The target is Cas2, a bacterial CRISPR-associated endoribonuclease, and the binder is a minibinder of 86 residues.

Target sequence: MWMLVMFDLPVDTDENRKAANDFRHDLLDFGFERCQYSVYLRFCEGREQADTWTRRVQAVLPPGGKVYCLYFTDKQYEGIVRFERRQRRKKVKNPDQYQLF

Starting binder sequence: MSEEEEIDEIVKQIMEFLKDAIVVQISPDSIIVETSNDEYVKDIDDDLIELLVKFFFSILGLDPDDDSEFFEKLKKRLREKLKENQ

The two are predicted to dock like this:
């Protein structure tokens, strides 16, 4: 199963910016990969491991903001990969474009 | 082919993803489970909508800052579809 961590953290002070940056580094140290500035993804072998990582992420949350965790199956992940490939194919059918991957 | 058709396809994919995904909001003091089956999407707010669209932008290799009008249209359409499912 897969775990997605998405967040909107305050960055209005130097202290808050540092806390948000430290949280991003903690996610990388936990084995999450950055999909986007505030969107991080990790594989979990099952529900027990996902629950463990949820508690670890909770333990390093900075003050303020909103943090969401989404949990989805390997089948749903494969559906996202197929979707991305379909969107690339539509662009390649344009005579001025090539699929790069 | 058209921008509107592209938006509709992306929204459809996000809706299918949310249908079977478990959504949780966490804070230092609590964990709030927000199930996203067809009957329980009432607490999806604008912040979560924006983050979901950012996730799908990253899948498509798009940047919200470079495609800001498309990003805003997609958020608006997703919000409308989520209300229709209530």
């Amino acid at each position: 199963m897969w775990m997605l961590v998405m967040f909107d953290l305050p960055v209005d002070t130097d202290e808050n910016r540092k806390a948000a940056n430290d949280f991003r580094h903690d996610l990388l140290d936990f084995g999450f990969e950055r999909c986007q500035y505030s969107v991080y993804l990790r594989f979990c072998e099952g529900r027990e491991q996902a629950d463990t990582w949820t508690r670890r992420v909770q333990a390093v949350l900075p003050p303020g903001g909103k943090v969401y965790c989404l949990y989805f199956t390997d089948k749903q992940y494969e559906g996202i990969v197929r979707f991305e490939r379909r969107q690339r194919r539509k662009k390649v059918k344009n005579p001025d474009q090539y699929q790069l991957f | 082919m058209s921008e509107e058709e592209e938006i509709d396809e992306i929204v459809k994919q996000i809706m299918e993803f949310l249908k079977d995904a478990i959504v949780v909001q966490i804070s230092p003091d609590s964990i709030i489970v927000e199930t996203s089956n067809d009957e329980y999407v009432k607490d999806i707010d604008d912040d979560l909508i924006e983050l979901l669209v950012k996730f799908f932008f990253s899948i498509l290799g798009l940047d919200p800052d470079d495609d800001s009008e498309f990003f805003e249209k997609l958020k608006k359409r997703l919000r409308e579809k989520l209300k229709e499912n209530q």

Every structure and every effect on binding described here was computed by a structural model; the effects are likely, but none has been verified by experiment.

The first candidate carried the replacement L60W, in the binder's second helix. For the binder in complex with the target, the L60W variant was predicted to be an affinity-neutral change, so the parent remained the starting design. L60 had rested against the target's F83 and Q87. W60 kept F83, added E84, and its side chain hydrogen-bonded to the backbone of I80 and F83. The larger aromatic ring evidently fitted, but these extra contacts brought no clear predicted gain.

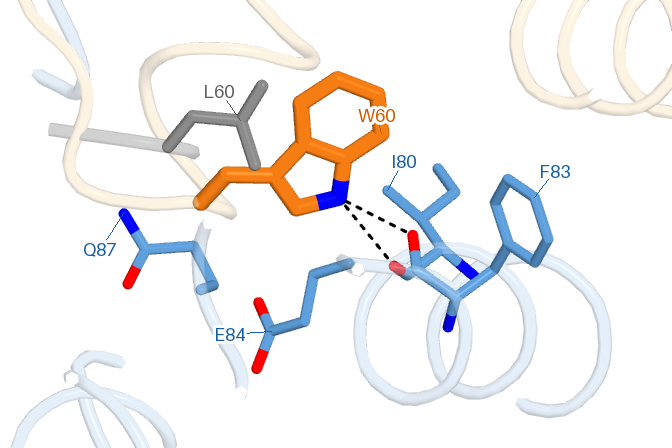
L60W in the binder, with the old side chain in gray, the new one in orange and target residues I80, F83, E84 and Q87 in blue. Throughout, dashed lines are the polar contacts of just the one model drawn; only those that persist from model to model count as bonds in the text.

The next candidate combined two replacements in the same helix, L48M and F56R. The predicted binding call for the pair was weakened relative to the parent, and by a large margin, so neither was kept. M48 still touched the target's Y68 and also reached M6 and L70. F56 had packed against the target's F83; R56 lost that contact and lay against I80 instead. Elsewhere, the binder's E9 lost its salt bridge with K90. A charged side chain replacing an aromatic one beside a greasy patch is a plausible cause, but the pair was not separated.

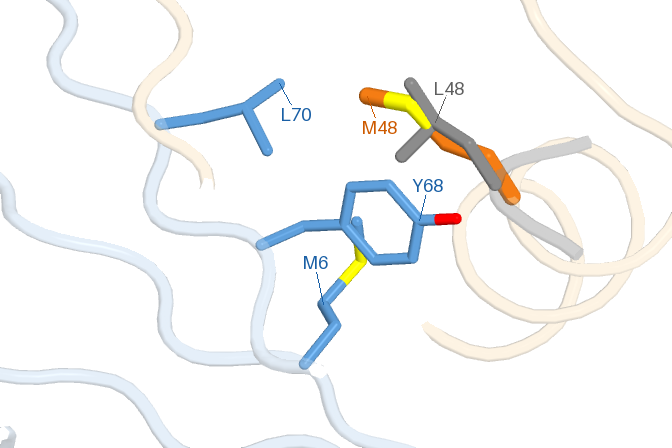
L48M in the binder, with target residues M6, Y68 and L70.

S27K came next, in the binder's first strand. Once S27K was introduced, the binder became neither tighter nor weaker by prediction, and the parent was unchanged. Residue 27 held the target's Q58 through a hydrogen bond from its own backbone, both before and after. Because that bond does not depend on the side chain, exchanging serine for lysine probably mattered little.

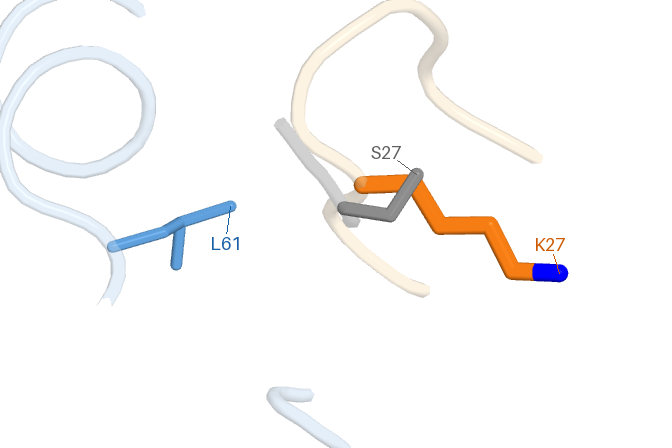
S27K in the binder, with target residue L61.

The following candidate carried I22K, at the start of the same strand. Think of I22K as a neutral edit for predicted binding; the parent stayed in place. I22 paired backbone to backbone with the target's Y71 and packed on its ring. K22 kept both contacts but brought its positive charge close to the target's R47. The retained contacts may have made up for that mild repulsion.

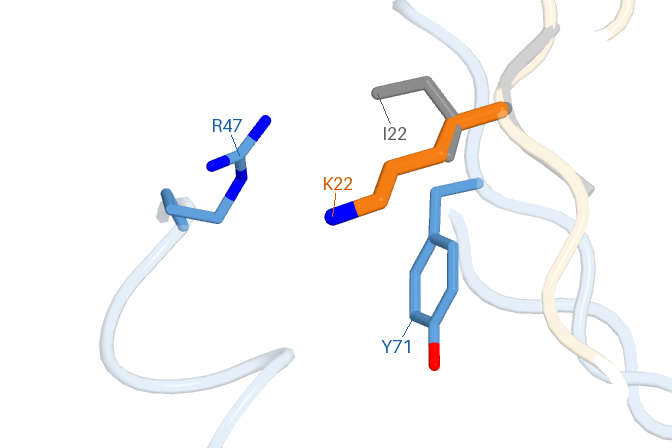
I22K in the binder, with target residues R47 and Y71.

Two replacements were then made together: P28Y, in the loop after the first strand, and K54P, within the second helix. The P28Y and K54P change was predicted to hurt binding severely, and the parent was retained. P28 had rested on the target's L61, whereas Y28 moved to P62 and P63. K54 had made only light contact with Q36, S38 and V39, and P54 kept just a trace of it, at Q36. The binder's D45 also lost its salt bridge with the target's K66. Proline fits poorly inside a helix, which may have contributed, though the two replacements cannot be told apart.

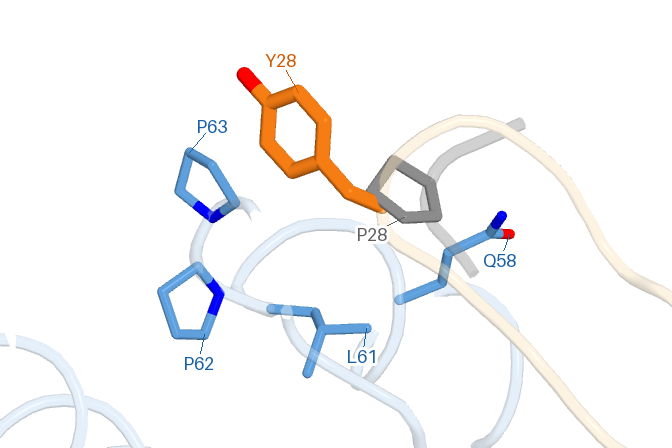
P28Y in the binder, with target residues Q58, L61, P62 and P63.

Q13K followed, in the binder's first helix. For the binder in complex with the target, the Q13K variant was predicted to be an affinity-neutral change, and it was not carried forward. Q13 had packed on the target's F83 and hydrogen-bonded to R86. K13 still lay on F83, but the bond to R86 gave way to two positive charges sitting near each other. The preserved contact with F83 may be what counted most here.

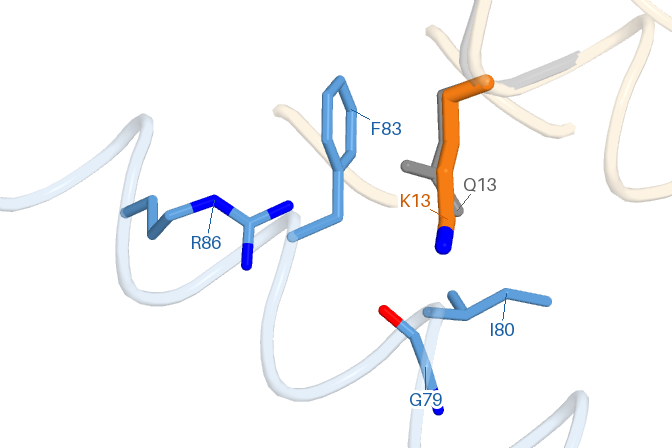
Q13K in the binder, with target residues G79, I80, F83 and R86.

The next candidate carried L51V, in the second helix. The predicted binding call was weakened relative to the parent, so L51 was restored. L51 had packed on the target's M6, F7 and Y68; V51 kept M6 and Y68 but no longer reached F7. Nearby, the binder's L52 also lost its contact with M6. Valine is shorter than leucine, and the lost reach probably left this part of the interface less well filled.

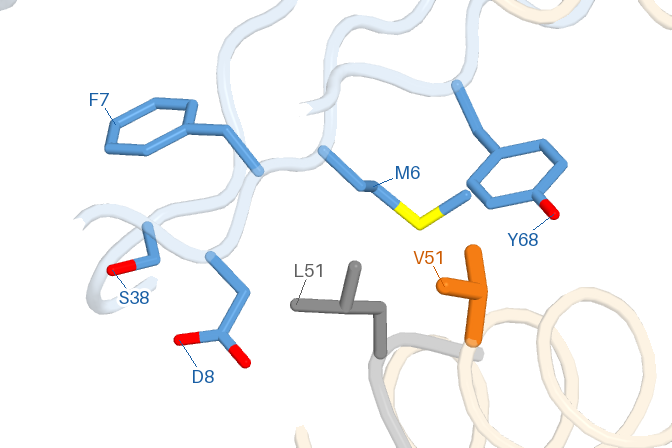
L51V in the binder, with target residues M6, F7, D8, S38 and Y68.

V24L was tried next, in the middle of the first strand. Once V24L was introduced, the binder became neither tighter nor weaker by prediction, and the parent stood. The backbone pairing with the target's C69 survived, as did the packing on Y71, and L24 also packed on C69. One more greasy contact beside an intact strand pairing seems to have added little.

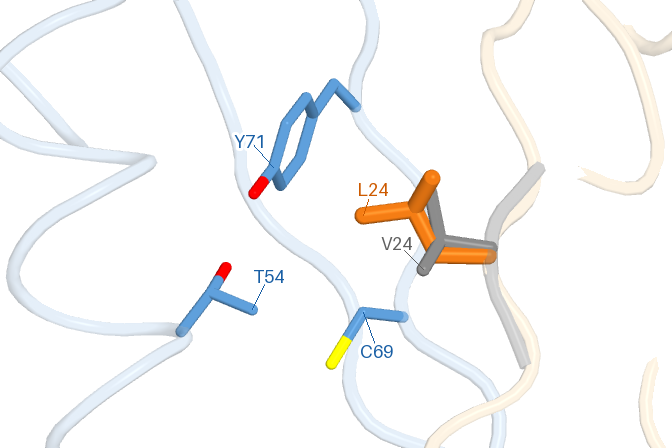
V24L in the binder, with target residues T54, C69 and Y71.

F55M took the place of a phenylalanine in the second helix. Think of F55M as a downgrade to predicted binding; the parent kept F55. That ring had packed on the target's L4, V39 and I80. M55 held V39 and picked up M6 but lost L4 and I80, and the binder's I59 lost its own contact with I80 as well. The flexible, non-aromatic methionine probably filled this greasy pocket less completely.

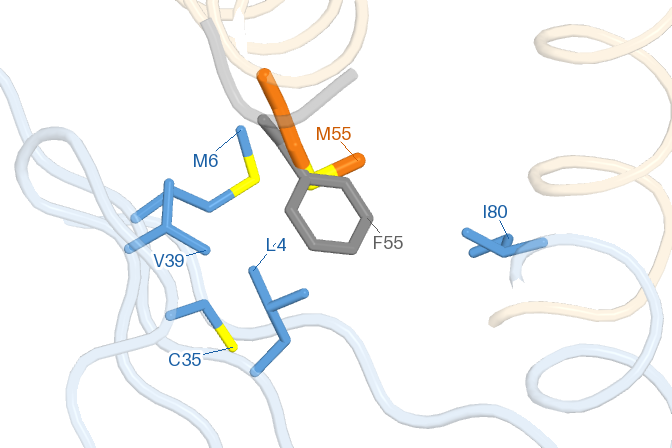
F55M in the binder, with target residues L4, M6, C35, V39 and I80.

One helical turn further along, the next candidate carried S58A. The S58A change was predicted to be neutral for binding, and the parent was left alone. S58 had touched the target's C35 and Q36; A58 kept C35 and gave up Q36. Both side chains are small, which may be why the swap made so little difference.

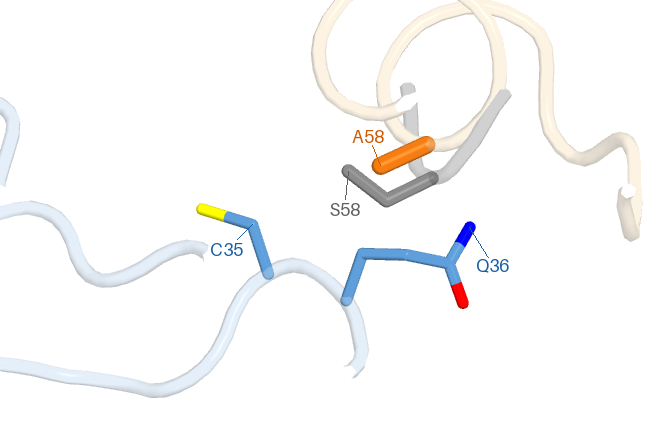
S58A in the binder, with target residues C35 and Q36.

Two strand replacements, V24F and I26M, were then tested together. For the binder in complex with the target, the V24F and I26M variant was predicted to be an affinity-neutral change, and neither was adopted. F24 kept its backbone pairing with C69 and packed on both C69 and Y71. M26 kept its pairing with V67 but exchanged the target's L61 and C69 for T54, V57 and Q58. The strand's backbone pairing at these two positions stayed intact, which may explain why the side chains could vary.

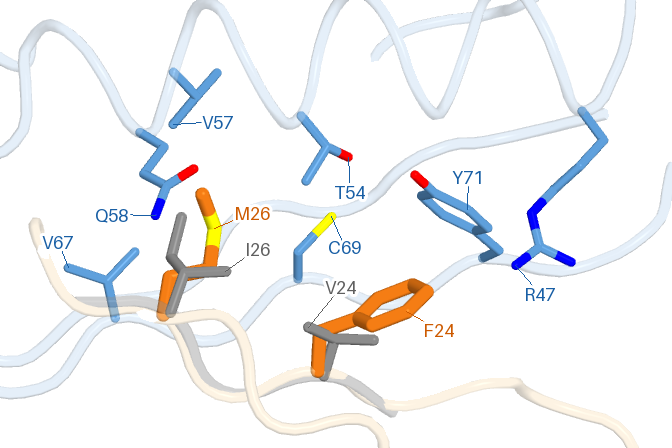
V24F and I26M in the binder, with target residues R47, T54, V57, Q58, V67, C69 and Y71.

F56G returned to a position tried earlier, this time alone. The predicted binding call was weakened relative to the parent, again by a large margin, and F56 stayed. Its packing on the target's F83 disappeared, since G56 made no steady contact with the target at all. The binder's E9 also lost its hydrogen bond to Q87, and F55 lost V39. Glycine has no side chain with which to replace the ring, which probably accounts for much of the drop.

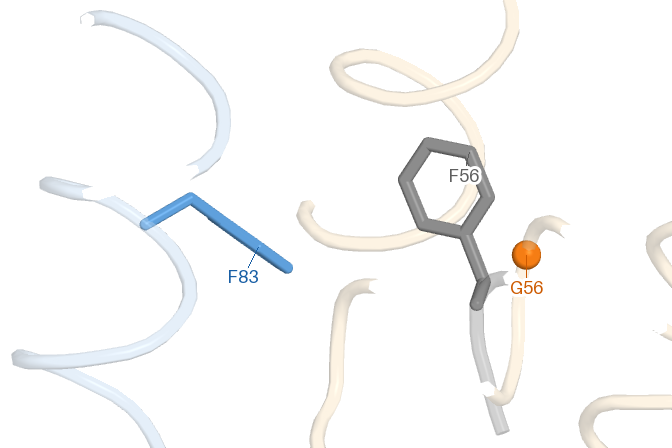
F56G in the binder, with target residue F83.

The next candidate carried D47T, near the start of the second helix. Once D47T was introduced, the binder became a tighter one by prediction, and D47T was carried into the new parent. D47 had formed a salt bridge with the target's K66, but it also sat close to the target's D8, another negative charge. T47 gave up the salt bridge while still packing on K66. Removing the repulsion from D8 may have been worth more than the attraction it cost.

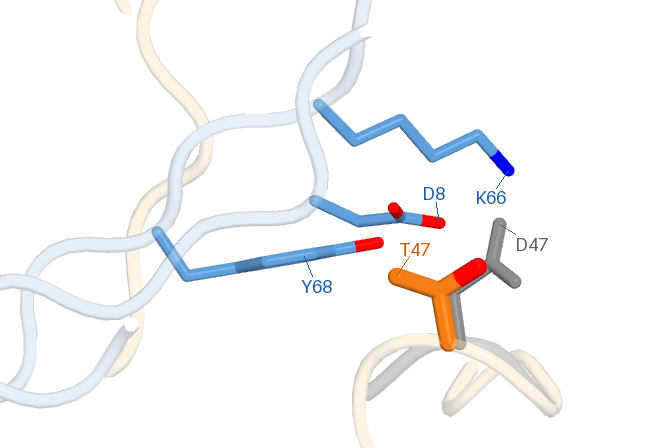
D47T in the binder, with target residues D8, K66 and Y68.

On that new parent, Q13E and I26V were introduced together. Think of the pair as a neutral edit for predicted binding; the parent, with T47, went on unchanged. E13 still packed on F83 and gained a salt bridge with the target's R86. V26 kept its backbone pairing with V67 and its contact with C69, but swapped L61 for Q58. A gain at one site could have offset a loss at the other, though the contacts do not settle this.

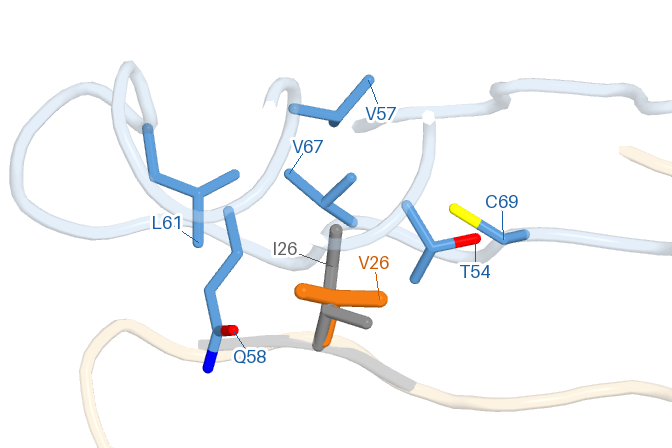
I26V in the binder, with target residues T54, V57, Q58, L61, V67 and C69.

S36N, in a loop, and K54L, in the second helix, formed the next pair. The S36N and K54L change was predicted to be neutral for binding, and the parent did not move. Residue 36 had no steady contact with the target before or after. Residue 54 made the same light contacts with Q36, S38 and V39 either way. With so little altered at the interface, a flat result is unsurprising.

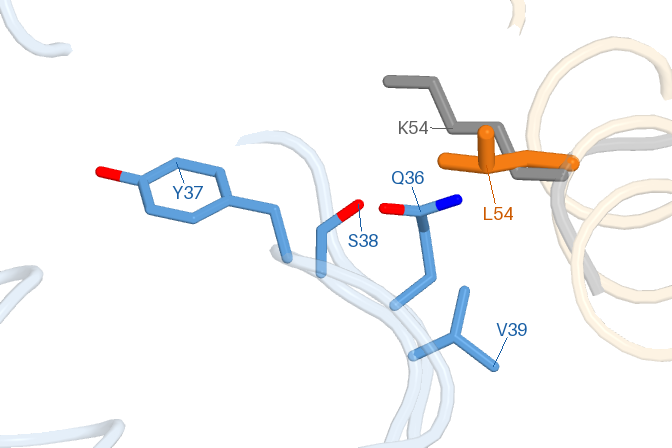
K54L in the binder, with target residues Q36, Y37, S38 and V39.

Q25R, in the first strand, was then combined with L51N, in the second helix. For the binder in complex with the target, the Q25R and L51N variant was predicted to be an affinity-enhancing change, and both replacements joined the parent. R25 kept the packing on the target's Y68 and lay along K66, despite the like charge there. N51 gave up L51's packing on F7 and Y68, but its side chain hydrogen-bonded to S38 and to the backbone of F7, while packing on M6 and V39. Those polar bonds may explain the gain, but the two replacements were never tested apart.

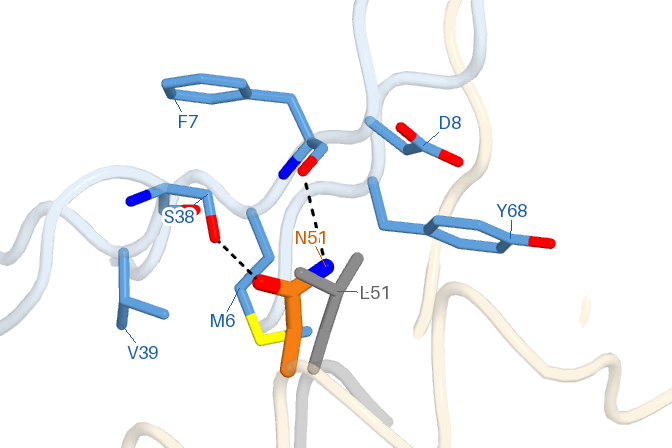
L51N in the binder, with target residues M6, F7, D8, S38, V39 and Y68.

From this parent, D20N, at the end of the first helix, was paired with I26V. The predicted binding call was unchanged relative to the parent, and neither replacement was kept. N20 packed on the target's Q76, which D20 had only grazed. V26 again held its backbone pairing with V67 and its packing on C69, trading L61 for Q58. The preserved strand pairing may again have cushioned the smaller side chain.

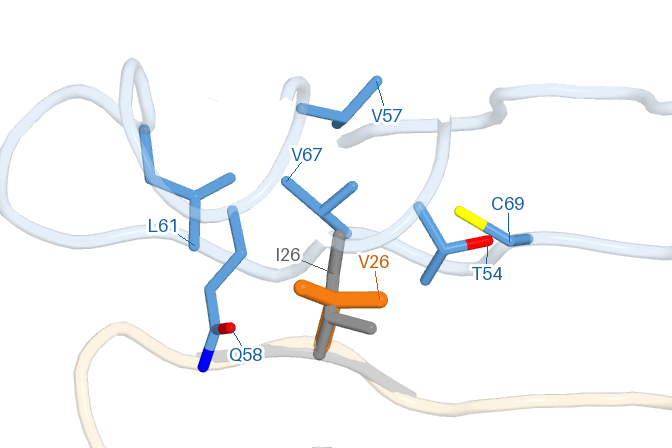
I26V in the binder, with target residues T54, V57, Q58, L61, V67 and C69.

P28M, in the loop, and I59K, in the second helix, were introduced together. Once they were in place, the binder became a weaker one by prediction, and the parent was kept. M28 touched Q58 and L61 as lightly as P28 had. I59 had packed on the target's I80 and E84; K59 kept I80, added Y77 and hydrogen-bonded to the backbone of I80, but lost E84. At the binder's other end, E6 lost its salt bridge with K91 and E9 its hydrogen bond to Q87. Those losses may have outweighed the new contacts, though the pair leaves the cause open.

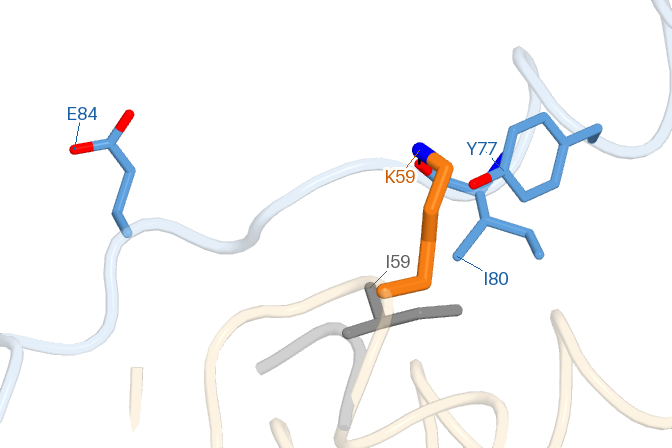
I59K in the binder, with target residues Y77, I80 and E84.

The best design overall therefore carried Q25R, D47T and L51N, and was predicted to bind far more tightly than the starting design.

Final binder sequence: MSEEEEIDEIVKQIMEFLKDAIVVRISPDSIIVETSNDEYVKDIDDTLIENLVKFFFSILGLDPDDDSEFFEKLKKRLREKLKENQ

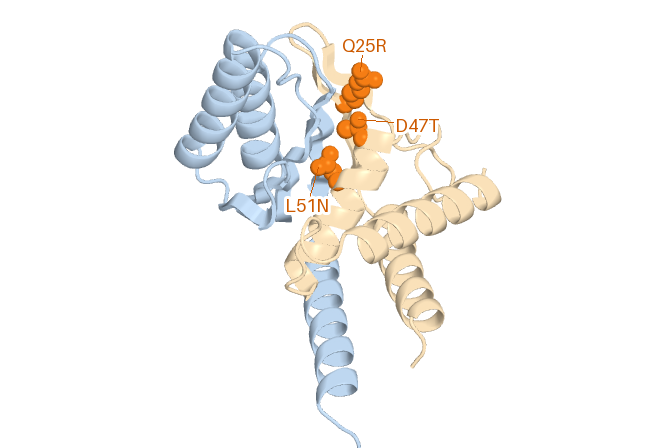
The whole final complex, with the target in pale blue, the binder in pale orange and the side chains that differ from the start as orange spheres.

Taken together, the predictions favored a binder that covers the target's greasy surface with its second helix and pairs its first strand with the target's edge. At position 56, a large aromatic side chain looked most important: glycine alone was heavily penalized, and arginine also fared very badly, though alongside L48M. Position 55 favored phenylalanine over methionine.

Position 51 needed either reach or the right polar groups. Valine was worse than leucine, while asparagine, bonding to S38 and the backbone of F7, was part of a better pair. At position 47, near the target's D8, the predictions favored a small uncharged threonine over an acid. Elsewhere acids looked well placed: in the final model, E6, E9 and D45 formed salt bridges with the target's K91, K90 and K66, although none of the three was itself replaced.

Along the strand, positions 22, 24, 26 and 27 tolerated varied side chains while their backbone hydrogen bonds held. Positions 13, 58 and 60 were similarly forgiving of the replacements tried. What the predictions advised against was emptying or charging position 56, shortening position 51 to valine, and placing an acid beside D8. Proline at 54, lysine at 59 and changes at P28 deserve caution too, but each was seen only in a losing pair, so their separate effects remain unknown.